# Antibody Fv variants against thiamine biosynthesis protein ThiI

Target, ThiI from Gammaproteobacteria: MILDIRSIDEQEDKPLKVEGIDVVSLPFYKLSTKFGDLDQNRTWLLWCERGVMSRLQALYLREQGFNNVKVYRP

Starting Fv, with heavy (HC) and light (LC) chains each numbered sequentially: VH: EVQLVESGGGLVQPGGSLKLSCAASGFTFRLYFMNWVRQAPGKGLEWVARIYTVEGLTDTYYADSVKDRFTISRDDSKNTAYLQMNNLKTEDTAVYYCARLDFFKTPSLDYWGQGTLVTVSS VL: QTVVTQEPSLTVSPGGTVTLTCGSSTGAVKDEHLPNWVQQKPGQAPRGLIGSTSIRLSGTPARFSGSLLGGKAALTLSGVQPEDEAEYYCLLILKDSLVFGGGTKLTVL

Folding the sequences together gives this model.
């Protein structure tokens, strides 16, 4: 399960599609309030184009006690 | 609590160089983007540069007005951000603030230092 | 390239209500532009008030509220106090930059 954390405009301009893997949209500016609403029995792979924001947000979520988060590195 | 303290400002001639420091305390420094923002006398705020470093990957951006002349850097072991300013011009005269960019709870420039004055004059 | 535009000055009486706006040269201001509001009183460093369109930052009084209004970011002060006399900057957090508006000088009579 890939979580595309780019802004909505970026996702619409360059949609991420990965064959055989579902991609779910949750922009980084909504993560703090909405990540807990995702299926917590799944591991979510955070993705952004350069990898900086995805790494930052993964660190933040882990420090909040979420252990079901990793960075997607294609 | 959260404190940002700028230093290193002063009087410098055009074409000169100066290095500013921003000492941070009261928060986990490595988790935040750091910014420099300047304010010329009697003028508004102008963003200068932004830096974040994670796992050896560095993300830096500069305003066009300072590109190729200024270099932002940080040392997470010292909780300090830096701004190396080269080839200074009179229009670089300003109070330089460092500001913390929070991308955790609320994307925002939430805490600012008190500023350090840079004067570029003959 | 993006230019952020604010009213140069506004005046409000104590106890009154005023709305400051923040427009973008590239089109409507949206949540994804992460509008922030920053207060600067004379002789002082700037202080963050509002982040992410509408979220009050630490220490921001409840009389300050942020929103999107008519394609612009908006800062509304209700029940204005004399100490609210300050310059208010809007900024947008963009992909490769941060862009400040020119600031609005708020005068409280």
């Amino acid at each position: 399960m890939i979580l595309d954390i780019r802004s909505i405009d970026e996702q619409e301009d360059k949609p991420l599609k990965v064959e055989g893997i579902d991609v779910v949209s949750l922009p980084f500016y909504k993560l703090s309030t909405k990540f807990g609403d995702l299926d917590q029995n799944r591991t979510w792979l955070l993705w952004c184009e350069r990898g900086v924001m995805s790494r930052l947000q993964a660190l933040y979520l882990r420090e909040q006690g979420f252990n079901n988060v990793k960075v997607y590195r294609p | 609590e959260v404190q940002l303290v700028e230093s290193g400002g002063g009087l410098v001639q055009p074409g000169g160089s100066l290095k500013l420091s921003c000492a941070a305390s009261g928060f986990t420094f490595r988790l935040y983007f750091m910014n420099w923002v300047r304010q010329a006398p009697g003028k508004g705020l102008e963003w200068v540069a932004r830096i974040y470093t994670v796992e050896g990957l560095t993300d830096t951006y500069y305003a066009d007005s300072v590109k190729d002349r200024f270099t932002i850097s940080r040392d997470d072991s010292k909780n300090t951000a830096y701004l190396q300013m080269n080839n200074l011009k009179t229009e670089d005269t300003a109070v330089y603030y460092c500001a913390r960019l929070d991308f955790f709870k609320t994307p925002s420039l939430d805490y600012w230092g008190q500023g350090t004055l840079v004067t570029v004059s003959s | 390239q993006t230019v952020v535009t604010q009213e140069p000055s506004l005046t409000v009486s104590p106890g009154g209500t005023v709305t400051l706006t923040c427009g973008s040269s590239t089109g409507a201001v949206k949540d994804e532009h992460l509008p922030n509001w920053v207060q600067q009183k004379p002789g002082q460093a700037p202080r963050g008030l509002i982040g992410s369109t509408s979220i009050r930052l630490s220490g921001t009084p409840a009389r300050f509220s942020g929103s999107l209004l008519g394609g612009k970011a908006a800062l509304t002060l209700s029940g204005v106090q004399p100490e609210d006399e300050a310059e208010y900057y809007c900024l947008l957090i963009l992909k490769d930059s941060l862009v400040f508006g020119g600031g609005t000088k708020l005068t409280v009579l």

All structures and outcomes here came from computational prediction, not laboratory measurement.

## The heavy-chain loops

Trial 1. Introducing HC F103M into the starting Fv increased its predicted affinity. Like the phenylalanine, Met103 in CDR-H3 lay against target Phe28 and Met53 and made a backbone hydrogen bond to Gln57. Elsewhere, HC Phe104 gained contact with target Ser32 and Leu61, and HC Thr58 formed a backbone hydrogen bond to target Arg50. The slimmer, flexible side chain may have let the loops settle more closely. This variant became the template, the running best on which further edits were made.

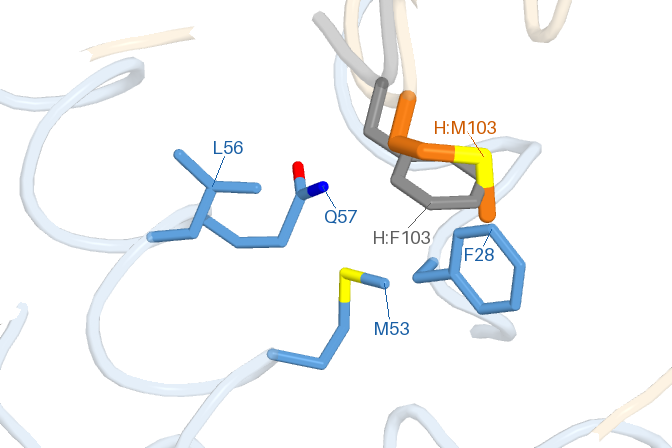
HC F103M, with the old side chain in gray, the new one in orange, and target Phe28, Met53, Leu56 and Gln57 in blue. Here and below, any dashes link polar atoms that lie close in one sampled model; the text follows the consensus of the predictions, so the two can differ.

Trial 2. Under HC F104L, predicted affinity held steady. Phe104 in CDR-H3 had touched target Ser32, Gln57, Tyr60, Leu61 and Gln64, whereas leucine met Leu56, Gln57 and Tyr60. HC Arg30 gained a salt bridge to target Glu63, and HC Leu31 stopped packing against target Tyr60. Gains and losses apparently balanced, and the template kept Phe104.

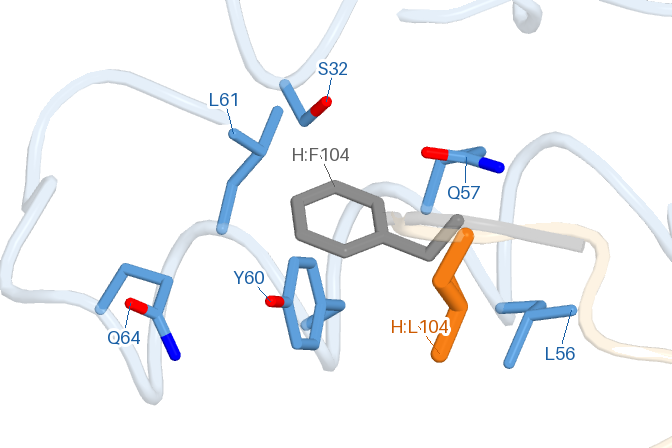
HC F104L with target Ser32, Leu56, Gln57, Tyr60, Leu61 and Gln64.

Trial 3. Bearing HC L57I, the Fv was predicted to bind with unchanged strength. Either isomer at this CDR-H2 position rested against target Val52 and Arg55, suggesting that the branching of the side chain mattered little. The hydrogen bond from HC Thr58 to target Arg50 disappeared without evident cost. The edit was not kept.

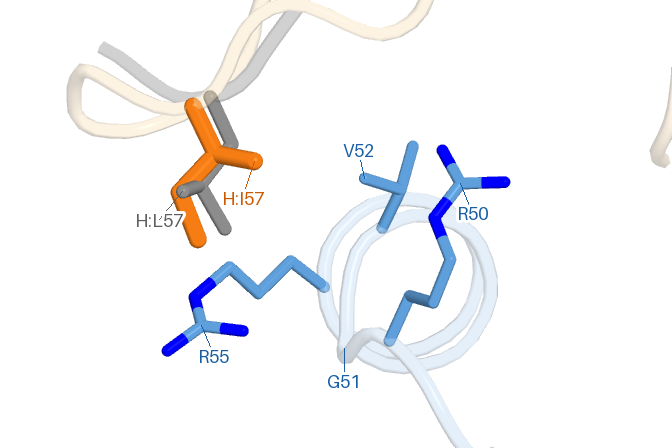
HC L57I with target Arg50, Gly51, Val52 and Arg55.

Trial 4. Introducing HC L31M left computed affinity unchanged. In CDR-H1, methionine preserved leucine's contacts with target Leu59 and Tyr60 and its backbone hydrogen bond to Tyr60, as a similarly sized nonpolar residue might. HC Thr58 lost its bond to target Arg50, and LC Lys95 lost contact with target Glu10. The template stayed as it was.

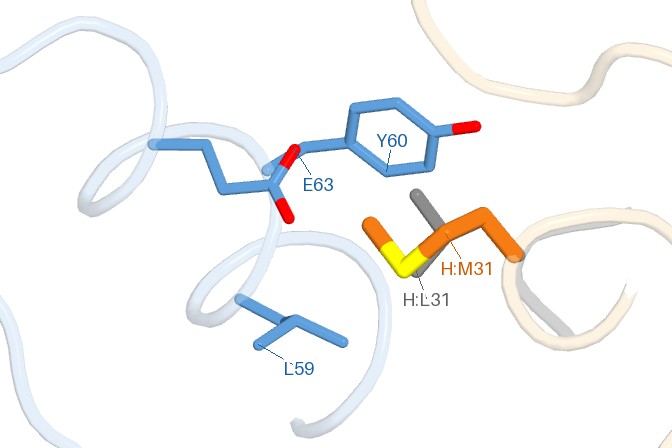
HC L31M with target Leu59, Tyr60 and Glu63.

## The surface around target Met53 and Leu56

Trial 5. Under HC M103D, predicted affinity went down sharply. The complex could not be modelled reliably, so no contacts could be assigned to aspartate. Methionine had covered target Phe28 and Met53, and burying a carboxylate against these nonpolar residues would probably strip it of water with little compensation. The template kept Met103.

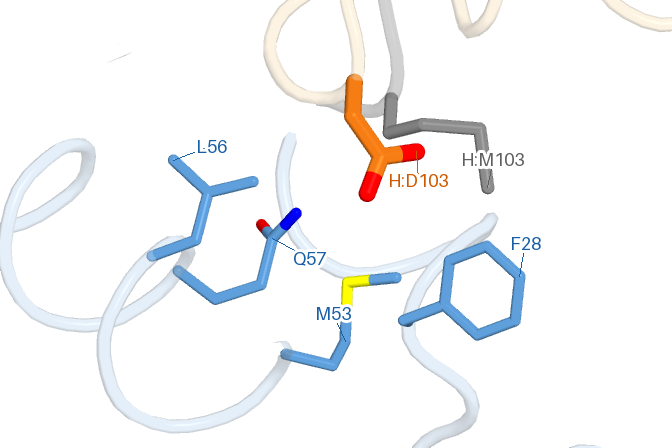
HC M103D with target Phe28, Met53, Leu56 and Gln57.

Trial 6. With HC M103V, the Fv was expected to bind about as strongly as the template. Valine retained the contacts with target Phe28 and Met53 and the backbone bond to Gln57, and added Leu56. HC Phe104 reached target Leu31, while HC Leu31 parted from target Leu59. A compact nonpolar residue seemed sufficient, but it did not replace methionine in the template.

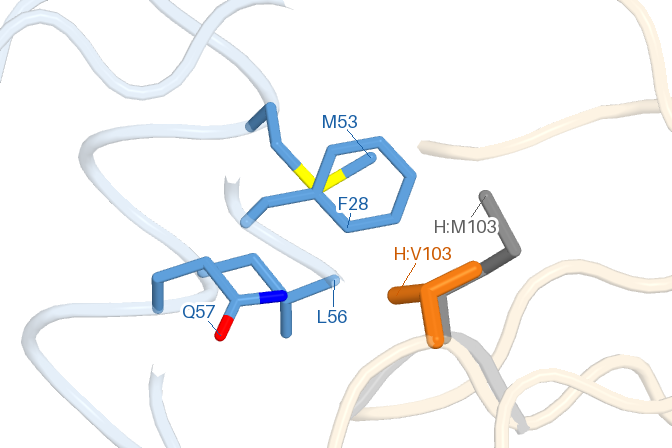
HC M103V with target Phe28, Met53, Leu56 and Gln57.

Trial 7. Introducing HC Y52F left predicted affinity where it was. Both rings in CDR-H2 sat against target Val52 and Leu56, so the hydroxyl appeared dispensable. HC Leu31 lost contact with target Leu59, and HC Thr58 lost its bond to target Arg50. The edit was set aside.

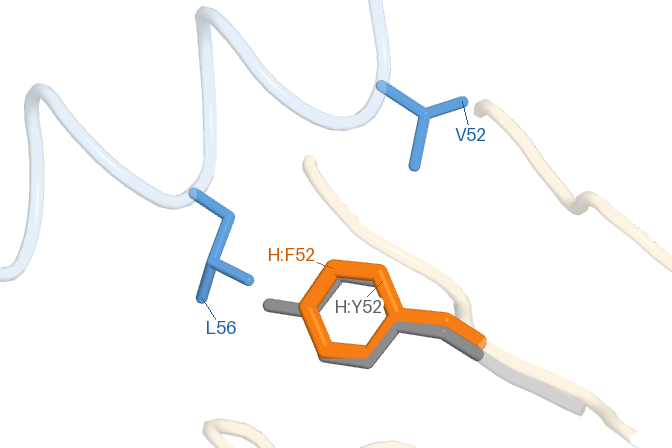
HC Y52F with target Val52 and Leu56.

Trial 8. Under HC M103W, modelled affinity went down. Tryptophan kept methionine's contacts with target Phe28, Met53 and Gln57 and added Leu56, but HC Phe33 lost touch with target Met53. Valine had also reached Leu56 without penalty, so the likelier problem was the bulky indole crowding its surroundings. The template was unchanged.

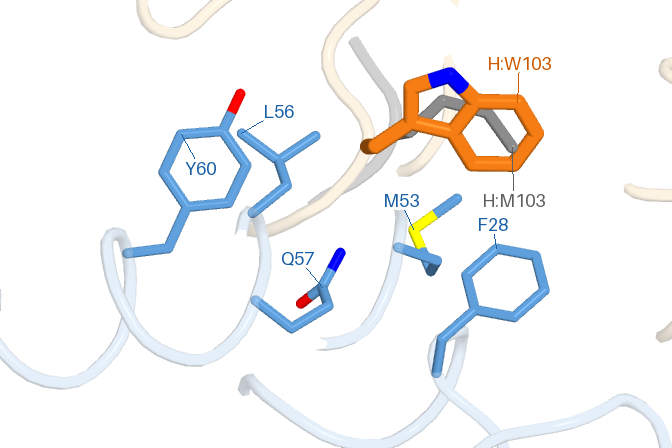
HC M103W with target Phe28, Met53, Leu56, Gln57 and Tyr60.

## CDR-L1 and CDR-H3

Trial 9. Bearing LC E32G, the Fv bound with unchanged strength in the prediction. Glu32 in CDR-L1 had touched target Asp9 and Tyr29 and hydrogen-bonded to the Asp9 backbone, while bringing two negative charges close together. Glycine only grazed Tyr29. Relief of the repulsion may have offset the lost contacts. The template retained Glu32.

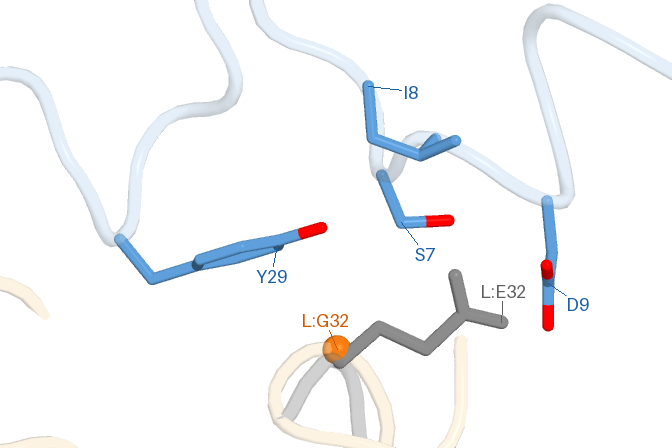
LC E32G with target Ser7, Ile8, Asp9 and Tyr29.

Trial 10. Introducing HC M103G decreased predicted affinity. The backbone hydrogen bond to target Gln57 survived, but the packing against Phe28 and Met53 vanished with the side chain. This suggested that the position needed to cover the nonpolar patch, although glycine's flexibility might also have contributed. Met103 stayed.

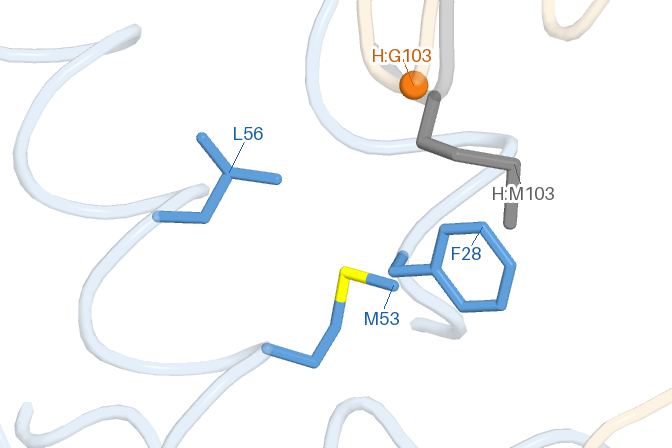
HC M103G with target Phe28, Met53 and Leu56.

Trial 11. Under HC F104W, computed affinity held steady. Tryptophan shared phenylalanine's contacts with target Ser32, Gln57, Tyr60 and Leu61, and exchanged target Gln64 for Leu31. There seemed to be more room for a large ring here than at HC position 103. The edit was not carried forward.

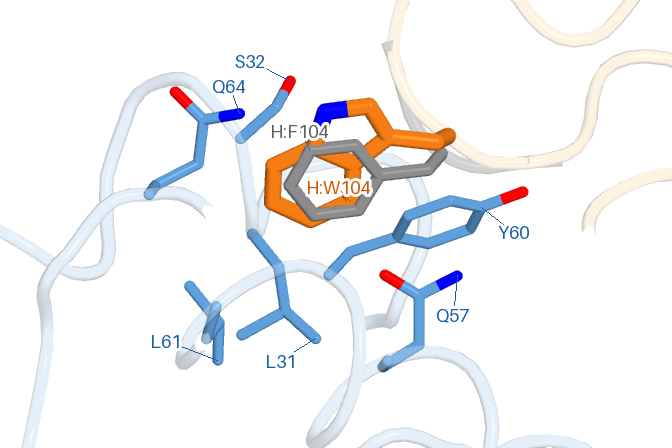
HC F104W with target Leu31, Ser32, Gln57, Tyr60, Leu61 and Gln64.

Trial 12. Bearing LC D31E, the Fv was predicted to bind more strongly. Asp31 in CDR-L1 had made no consistent contact with the target, whereas glutamate lay against target Tyr29. The extra methylene probably supplied the necessary reach while preserving the charge. The gain came despite loss of the bond between HC Thr58 and target Arg50, and the edit joined HC F103M in the template.

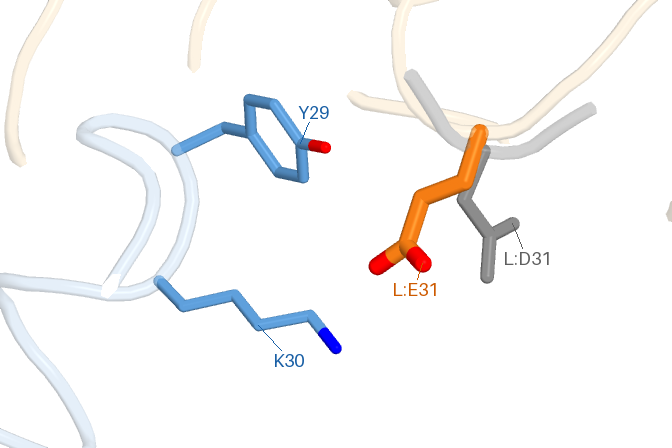
LC D31E with target Tyr29 and Lys30.

## CDR-H3 and the surrounding loops

Trial 13. Introducing HC Y52L increased modelled affinity. Tyrosine had touched target Val52 and Leu56, while leucine touched only Leu56, and HC Pro107 gained contact with target Tyr29. Since phenylalanine had made no difference on the earlier template, the benefit may have come from replacing the ring with a smaller aliphatic group that let the interface settle. The edit entered the template.

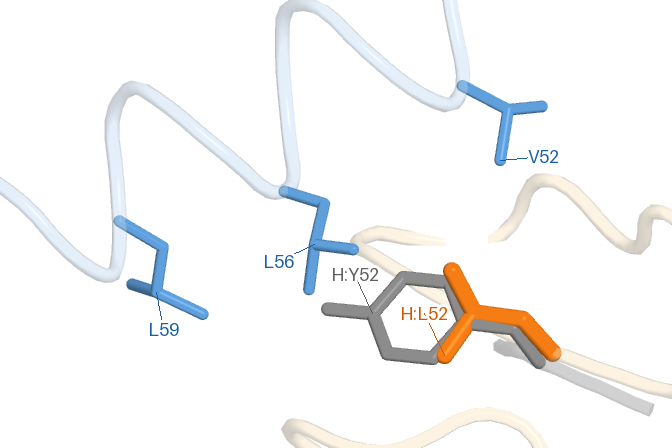
HC Y52L with target Val52, Leu56 and Leu59.

Trial 14. Under HC F33Y, predicted affinity stayed level. Either ring in CDR-H1 contacted target Met53, and the added hydroxyl found no hydrogen-bond partner on the target. HC Phe104 lost its contact with target Leu31. The template kept Phe33.

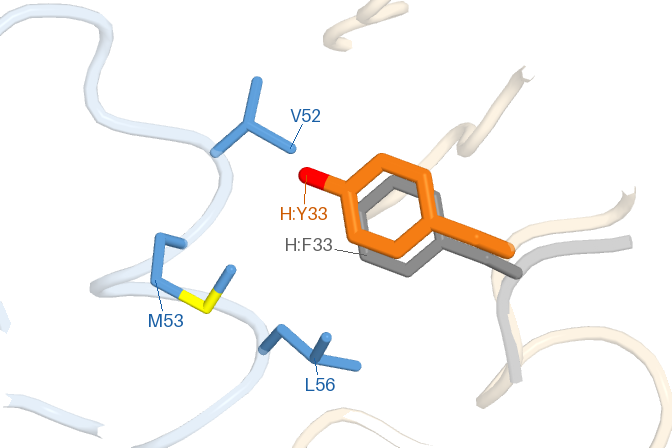
HC F33Y with target Val52, Met53 and Leu56.

Trial 15. With LC S97Y, the Fv's expected binding strength was unchanged. Neither serine nor tyrosine at this CDR-L3 position engaged the target consistently, so the larger side chain presumably had nothing within reach. HC Lys105 lost its backbone hydrogen bond to target Ser32. The edit was dropped.

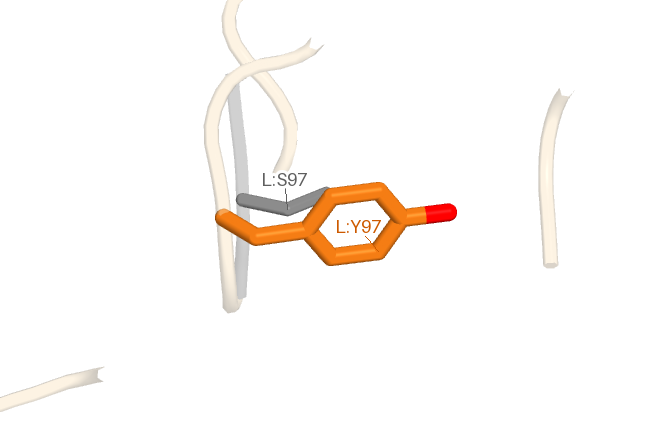
LC S97Y, with no target residue near enough to be drawn.

Trial 16. Introducing HC P107T left computed affinity unchanged. Threonine took over proline's contact with target Tyr29, suggesting that this part of CDR-H3 did not require the rigid ring. The salt bridge from HC Arg30 to target Glu63 and the backbone bond from HC Lys105 to target Ser32 were lost, and the contacts did not explain why this cost nothing evident. Pro107 remained.

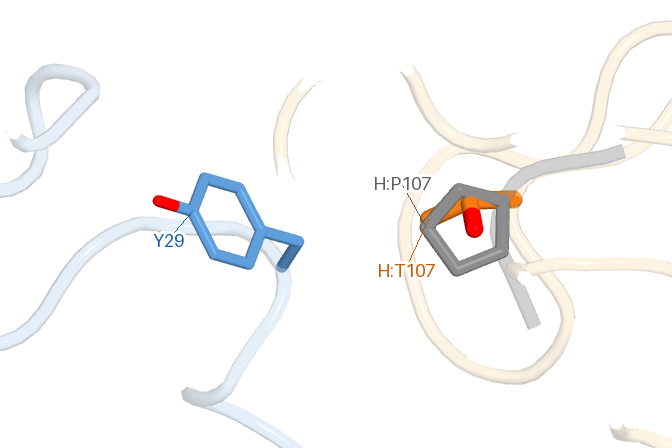
HC P107T with target Tyr29.

Trial 17. Under HC F104R, predicted affinity held steady. In this template, Phe104 touched target Leu31, Ser32, Tyr60, Leu61 and Gln64, with a backbone bond to Ser32. Arginine instead lay along target Leu56 and Tyr60 and formed a salt bridge with Glu63, which HC Arg30 gave up. HC Leu31 lost target Leu59 and Tyr60, while HC Leu52 and Val54 gained target Val52 and Leu56, respectively. The rearrangement looked like an even trade, and the edit was not kept.

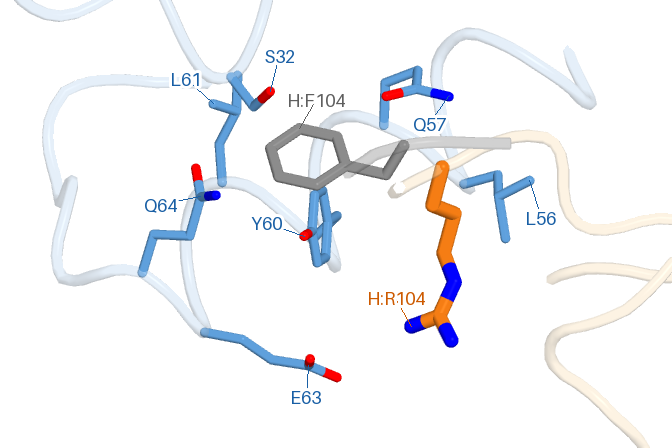
HC F104R with target Ser32, Leu56, Gln57, Tyr60, Leu61, Glu63 and Gln64.

## The whole interface

The best design carried HC Y52L/F103M and LC D31E. It was predicted to bind far more strongly than the starting Fv, with moderate confidence in the modelled interface. In this complex, LC Glu31 also formed a salt bridge with target Lys30.

Its sequence: VH: EVQLVESGGGLVQPGGSLKLSCAASGFTFRLYFMNWVRQAPGKGLEWVARILTVEGLTDTYYADSVKDRFTISRDDSKNTAYLQMNNLKTEDTAVYYCARLDMFKTPSLDYWGQGTLVTVSS VL: QTVVTQEPSLTVSPGGTVTLTCGSSTGAVKEEHLPNWVQQKPGQAPRGLIGSTSIRLSGTPARFSGSLLGGKAALTLSGVQPEDEAEYYCLLILKDSLVFGGGTKLTVL

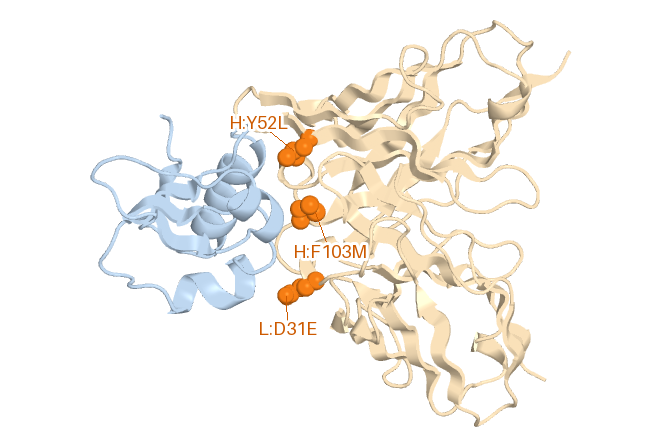
The final complex, with the target in pale blue, the Fv in pale orange, and the HC Y52L/F103M and LC D31E side chains as orange spheres.

The predictions favored a medium-sized, nonaromatic hydrophobic residue at HC 103, either methionine or valine, over target Phe28 and Met53. They preferred leucine to tyrosine at HC 52, beside target Leu56, and glutamate to aspartate at LC 31, within reach of target Tyr29 and Lys30.

Around these positions, nonpolar residues at HC 31, 33, 54 and 57 covered the target helix from Val52 to Tyr60, and LC Leu34 met target Phe28 and Tyr29. HC 104 accepted phenylalanine, leucine, tryptophan or arginine, all of which reached target Tyr60. Charge pairs completed the model, although no edit tested them directly: HC Glu55 with target Arg55, HC Asp59 and LC Asp96 with target Arg50, HC Arg30 with target Glu63, and LC Lys95 with target Glu10 and Glu49.

The predictions argued against tryptophan or glycine at HC 103, and most strongly against placing aspartate on that nonpolar patch.